Biochemist: The target is an immunoglobulin-like domain-containing protein from Phocaeicola: MRVVPCVLGTSSDFICVDIFNNSDFRISCGTYYDFQRFQFNKWVDIDFGDMAWEAGIYYINRKRNRVLKCYLNKEKYKYTPGKYRVIKYVTIEKEIYEKRKVVADFILK

The starting binder is a nanobody, numbered sequentially like the target: DVQLQESGGGLVQAGGSLRLSCAASGSISFFYSVGWWRQAPGKEREFVARIKYSGSIKLADSVKGRFTISIDSAENTLALQMNRLKPEDTAVYYCFAYEFRNYWGQGTQVTVSS

Here is the predicted structure of the unmutated complex.
Amino acid sequence: MRVVPCVLGTSSDFICVDIFNNSDFRISCGTYYDFQRFQFNKWVDIDFGDMAWEAGIYYINRKRNRVLKCYLNKEKYKYTPGKYRVIKYVTIEKEIYEKRKVVADFILK
Amino acid sequence: DVQLQESGGGLVQAGGSLRLSCAASGSISFFYSVGWWRQAPGKEREFVARIKYSGSIKLADSVKGRFTISIDSAENTLALQMNRLKPEDTAVYYCFAYEFRNYWGQGTQVTVSS
């Protein structure tokens, strides 16, 4: 997974992530994501408070990619310049479903 | 479709303890987030505690140091250990899980008498 320029629009309110499915299976994920900030030589969770996630599922066929939006939720957290990362969990739809963590770093200036 | 069922509620005196459990029809450890919310009469539902898929735990400030949240993988249950209970902890407690949508249990009543 990597952070990419948002092709369909520019906004200071979200980042775009490109998720490539390099597996032989379909993968799925929800709208859920975590953000972390790099502070004092460690990754610290960004707390968006008591947040309910929108319902939704995204599918990515084998050997394909998909670009998804991850909102910064600036109304819930004050961002400062620094190093950040976004975390998503994808489900690999094989015989026994397996969740995998995918991460992308980005810098806010 | 995920089904959540709470148990362990009841009446307890202030300073006492209760342990709530939540059983799920799917694997409890597979959700992105699992936790507890509560609602007192005439108030909005408020956050109590949750565990993320990452293992990250958060508790509301009002219960920090008194409540403990955990997953029992062998029993496939989410638990809330509530110690040093206060009358202000009186509420209906709801089990909560999130994967692709929000799932709520029907609730269990906790009543703390002074």

How does it sit?

Structural biologist: The binder's CDR1 meets target Y32, Y89, Y97 and K99. In CDR2, K52 and K58 form salt bridges with target D34 and D47, while CDR3 lies along the target's loops around Y32 and W53. These structures are predictions, and every verdict on binding is computed from them, not measured.

Biochemist: The binder's Y53, in CDR2, packs against target Y89 and K99. Which way does Y53E push predicted binding?

Structural biologist: Sharply downward, with no reliable placement on the target. Glutamate could pair with lysine, but that apparently cannot replace a broad aromatic face.

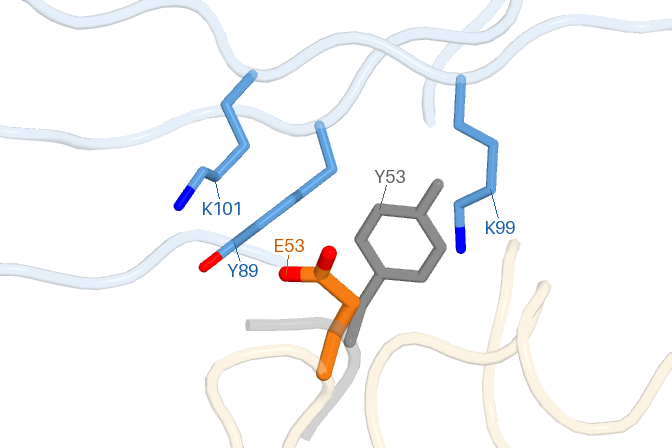
Y53E near target Y89 and K99, with the old side chain gray, the new one orange and target residues blue. Dashes in these pictures mark polar contacts in a single prediction; the text goes by what most predictions agree on, which may be fewer bonds.

Biochemist: Binder Y32 lies against target Y32, Y89 and K99, hydrogen-bonding to the G30 and Y89 backbone. Binder Y98 touches target Y32 and W53, hydrogen-bonding to T31 and the E54 backbone. How do Y32H and Y98I alter recognition?

Structural biologist: Predicted recognition improves, making this variant the reference. The hydrogen bonds go, but H32 still rests on both target tyrosines and I98 on target Y32 and W53. Binder R101 also reaches target A55. Smaller side chains may fit better, though neither swap alone can be credited.

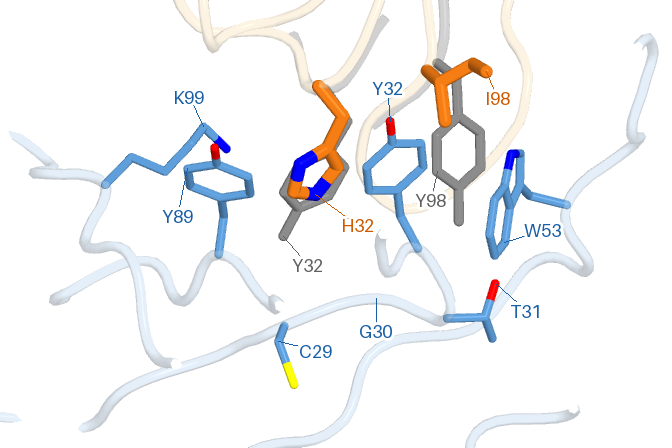
Y32H and Y98I near target Y32, W53 and Y89.

Biochemist: Do H32L and K52H, replacing that histidine and the lysine paired with target D34, damage binding?

Structural biologist: Badly, in the prediction, which finds no convincing pose. Leucine lacks a polar ring and histidine is a short, mostly neutral substitute for lysine; either could be responsible.

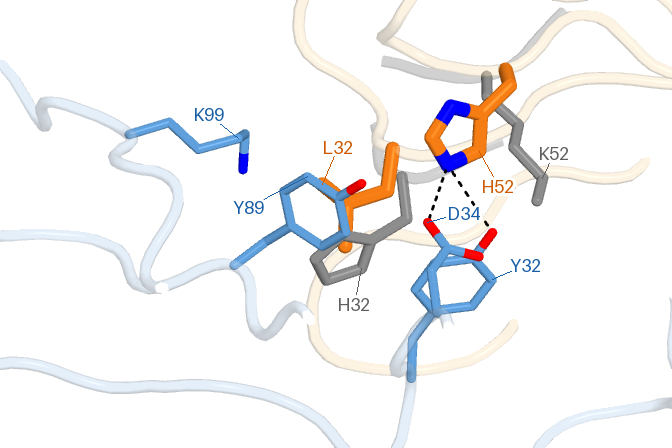
H32L and K52H near target Y32, D34 and Y89.

Biochemist: Binder F30 contacts target Y97 and K99, H32 the two tyrosines, and F100 target C29, G30, G56 and I57. Do F30T, H32E and F100W affect binding?

Structural biologist: They seem to: predicted binding weakens greatly, and the arrangement becomes uncertain. A lost ring, an added charge and extra bulk arrive together, so the cause is unresolved.

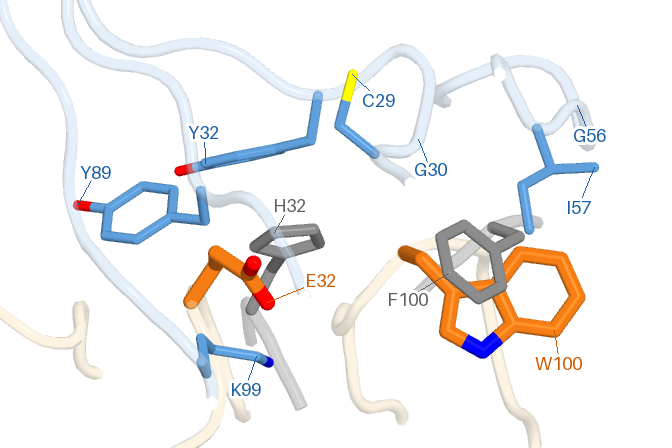
F100W and H32E near target G30, Y32, I57 and Y89.

Biochemist: F100D alone puts a charge where that CDR3 ring packs. Does it improve on the reference?

Structural biologist: Yes, predicted binding improves, and it becomes the reference. D100 only grazes the target, but binder H32 gains target K99, framework W37 gains G49, and framework R45 pairs with D50. Removing the ring may let the binder settle more closely elsewhere.

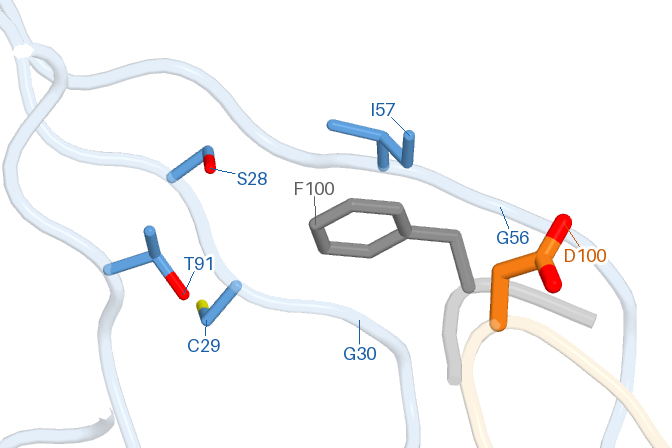
F100D near target C29, G30, G56 and I57.

Biochemist: Binder R50 pairs with target D45, and D100 makes little contact. Binder N102 touches target A52 and hydrogen-bonds to the M51 and W53 backbone. Where do R50K, D100M and N102H take binding?

Structural biologist: Far downward in the model, without a trustworthy pose. Lysine's shorter reach or the loss of asparagine's amide could matter, but the three swaps are confounded.

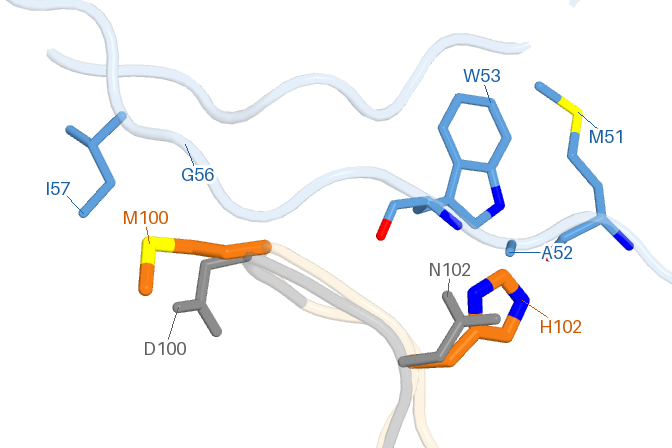
D100M and N102H overlaid on the reference pose, near target M51, A52 and W53.

Biochemist: I98Y restores the original tyrosine against target Y32 and W53. What happens to recognition?

Structural biologist: It is predicted to worsen greatly. The hydrogen bond to target T31 returns, but binder F30, H32 and W37 lose contacts with target E98, K99 and G49, respectively. The larger ring probably shifts the binder, costing more than one bond repays.

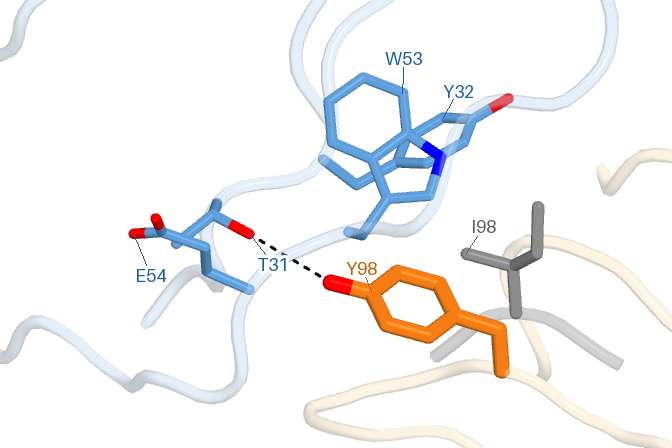
I98Y near target T31, Y32 and W53.

Biochemist: Binder H32 now contacts target Y32, Y89 and K99. Is H32A damaging?

Structural biologist: Severely, by prediction, and no dependable complex emerges. A methyl group presumably cannot fill the space between those tyrosines.

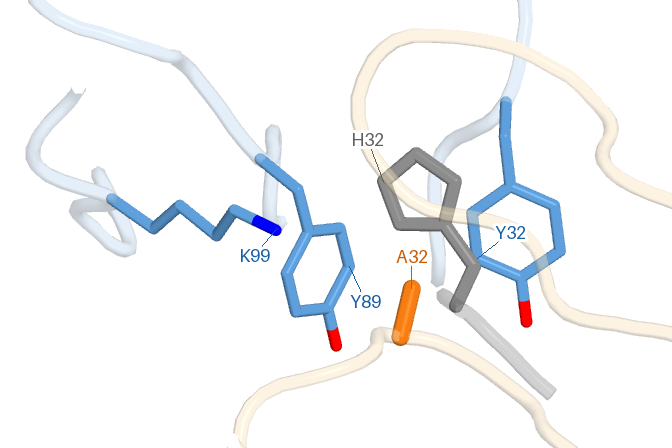
H32A near target Y32, Y89 and K99.

Biochemist: H32F keeps a ring there, while N102S shortens the residue bonded to the target's M51 and W53 backbone. Do they affect binding?

Structural biologist: Apparently so: modelled binding falls steeply, and the pose is unsettled. Phenylalanine lacks histidine's nitrogens and serine may not reach the backbone, but this pair cannot separate those explanations.

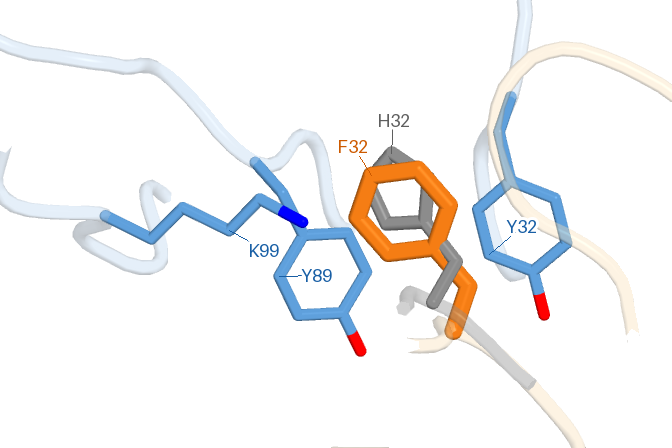
H32F near target Y32, Y89 and K99.

Biochemist: I98V trims a carbon from the side chain on target Y32 and W53. Does it beat the reference?

Structural biologist: No, predicted binding is on a par, so I98 stays. Valine keeps both aromatic partners, although binder W37 loses target G49 and N102 loses A52. A compact, branched hydrophobic residue seems sufficient.

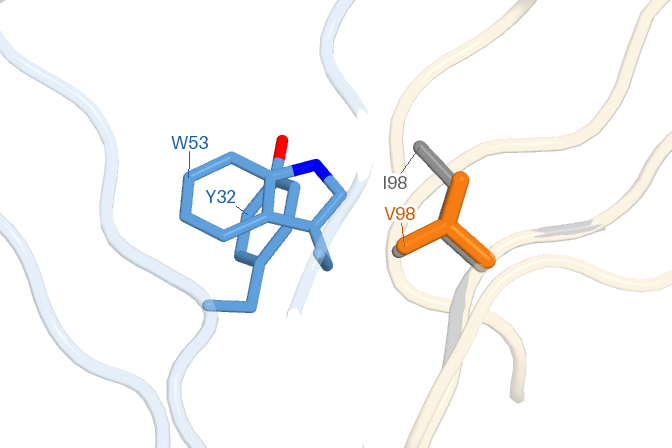
I98V near target Y32 and W53.

Biochemist: N102A removes just the amide that bonds to the target's M51 and W53 backbone. Which way does binding move?

Structural biologist: Steeply downward in the prediction, with no clear docking position. Alanine's side chain cannot hydrogen-bond, so this single swap suggests that the amide anchors CDR3 to that loop.

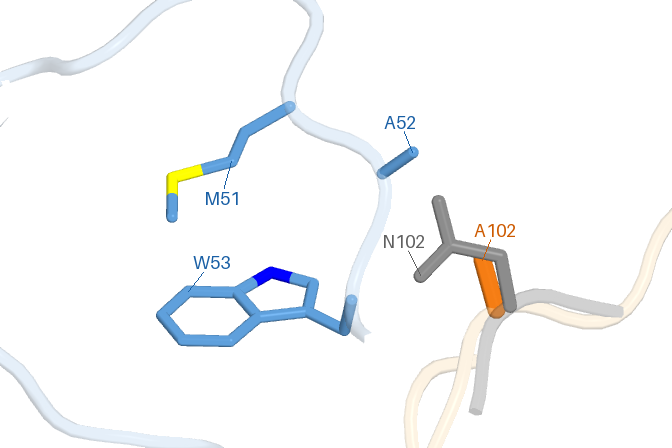
N102A overlaid on the reference pose, near target M51, A52 and W53.

Biochemist: Binder R101 rests on target A55. How does R101Y change recognition?

Structural biologist: Computed recognition worsens. Tyrosine merely brushes target W53 and A55, perhaps because a rigid ring follows this loop less well than arginine's flexible chain.

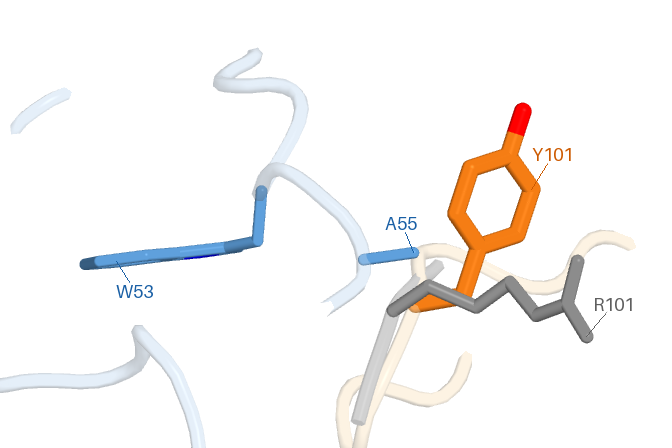
R101Y near target W53 and A55.

Biochemist: Binder S29 has no stable contact, F30 lies on target Y97, E98 and K99, and E99 forms a salt bridge with target K99. Do S29D, F30S and E99P hurt?

Structural biologist: They don't; predicted binding improves, and all three enter the reference. S30 keeps the backbone hydrogen bond to target K99, while D29 and P99 have no lasting contacts. Binder R50 gains a salt bridge to target D47. However, H32 loses its contact with target K99, Y53 its hydrogen bond there, and R45 its pairing with D50. Proline may stiffen CDR3, but the contacts don't explain the gain or single out one swap.

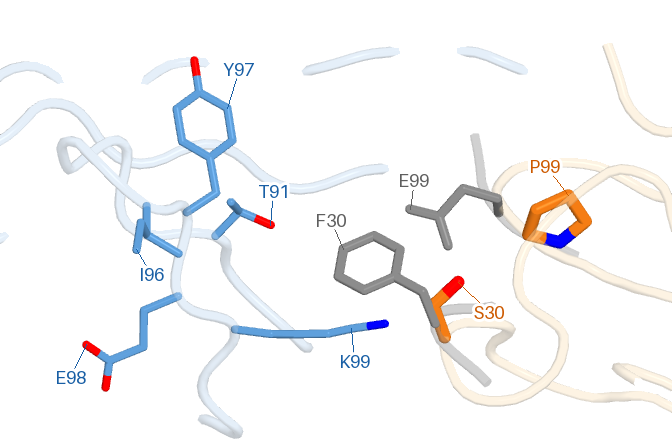
F30S and E99P near target Y97, E98 and K99.

Biochemist: Binder R50 now bridges target D45 and D47, and K52 pairs with D34. Do R50K and K52T make a difference?

Structural biologist: They seem to: expected binding collapses, leaving no credible pose. Lysine spans two carboxylates less readily than arginine, and threonine has no charge. Either could undermine the hold on these acidic residues.

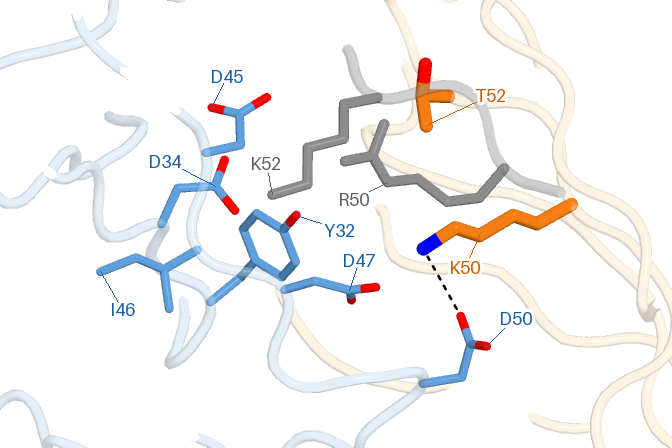
K52T and R50K near target D34, D45 and D47.

Biochemist: Binder S30 bonds to target K99 through the backbone, K58 pairs with D47, and R101 touches A55. Do S30V, K58R and R101K outdo the reference?

Structural biologist: No, predicted binding declines sharply. All three keep their contacts, but binder R50 loses target D47. R58 might compete for that aspartate, though the contacts hardly explain so large a drop.

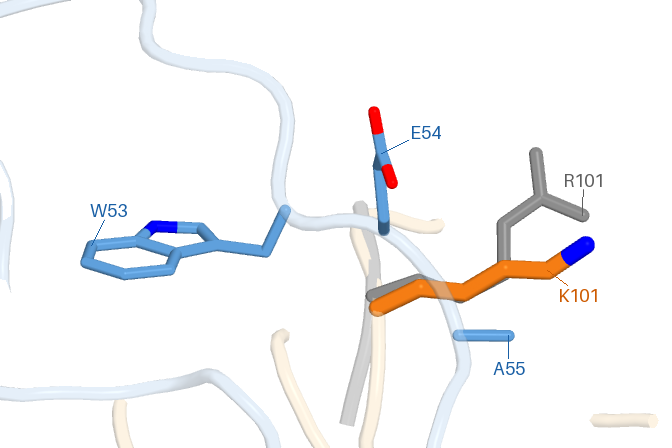
R101K near target W53, E54 and A55.

Biochemist: N102Y puts a large ring where asparagine meets target M51, A52 and W53. In which direction does binding go?

Structural biologist: Far downward, as modelled, and the binder's position is doubtful. Tyrosine and alanine both do poorly here, which points to the amide's bonding geometry as the likely requirement.

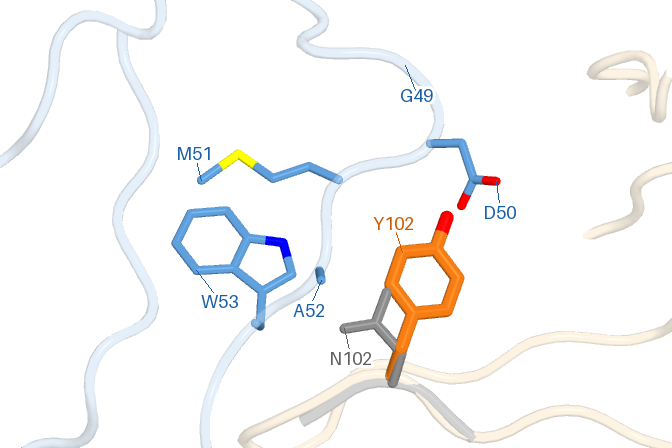
N102Y overlaid on the reference pose, near target M51, A52 and W53.

Biochemist: Y53L keeps a hydrophobic side chain at the binder position facing target Y89 and K99. How does recognition respond?

Structural biologist: It worsens greatly in the prediction. Leucine only skims target Y89 and no longer packs on K99. Together with the glutamate variant, this suggests a need for tyrosine's reach and flat face.

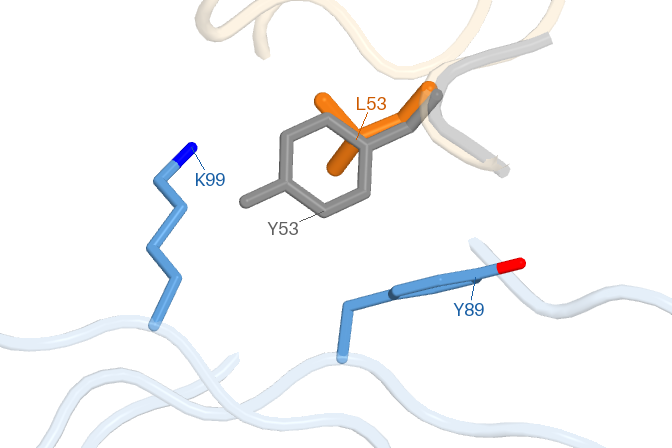
Y53L near target Y89 and K99.

Biochemist: Does H32K, replacing the ring against target Y32 and Y89, damage binding?

Structural biologist: Yes, predicted binding suffers heavily. Lysine still touches both tyrosines, but binder S30 and Y53 lose their hold on target K99, and K52 packs less against D34. A compact, polar ring may position its neighbours in a way that neither lysine nor alanine can.

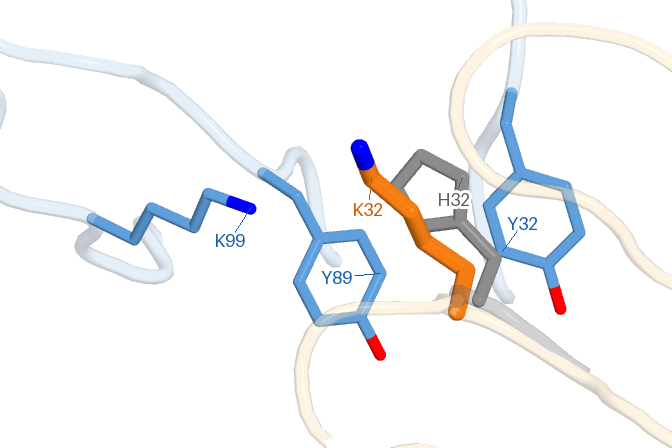
H32K near target Y32, Y89 and K99.

Biochemist: Binder S54, in CDR2, has only a glancing contact with target Y89. Does S54N have any effect?

Structural biologist: It seems to: computed binding weakens greatly, with no well-defined pose. So light a contact doesn't explain that, though asparagine might crowd the site or reshape the loop.

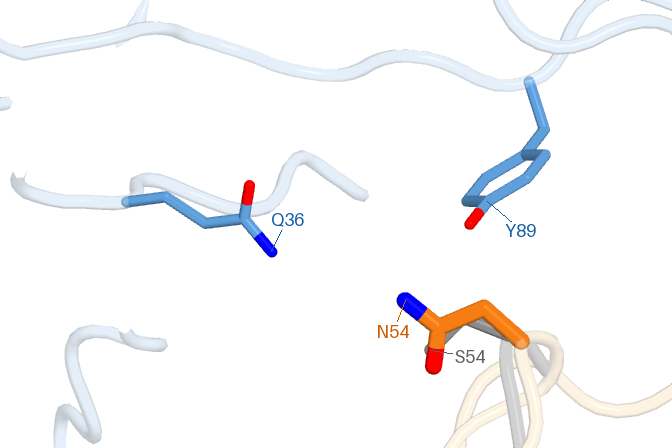
S54N overlaid on the reference pose, near target Q36 and Y89.

Biochemist: Which design comes out best overall?

Structural biologist: The one carrying S29D, F30S, Y32H, Y98I, E99P and F100D. It is predicted to bind far better than the start, with a confidently modelled interface: DVQLQESGGGLVQAGGSLRLSCAASGSIDSFHSVGWWRQAPGKEREFVARIKYSGSIKLADSVKGRFTISIDSAENTLALQMNRLKPEDTAVYYCFAIPDRNYWGQGTQVTVSS

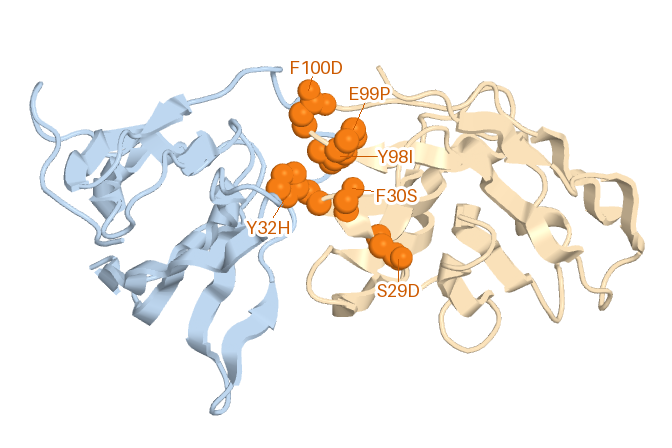
The final complex, with the target pale blue, the binder pale orange and side chains changed from the start as orange spheres.

Biochemist: So what does this target want from a binder?

Structural biologist: The predictions favor positive charge facing target D34, D45 and D47, supplied by binder K52, R50 and K58, although these are only varied alongside other swaps. Against the target's Y32, W53 and Y89, they favor histidine at binder position 32, tyrosine at 53, and isoleucine or valine at 98. Asparagine at 102 holds the target's M51 and W53 backbone, with arginine at 101 resting on A55. Binder S30, W37 and S56 add contacts with target K99, D50 and D45, respectively.

In the binder, the predictions argue against tyrosine at 98 or 101, phenylalanine at 100, enlarging S54 to asparagine, and replacing H32, Y53 or N102. Even seemingly conservative swaps call for caution, since keeping a residue's own contacts does not ensure that the rest of the interface holds.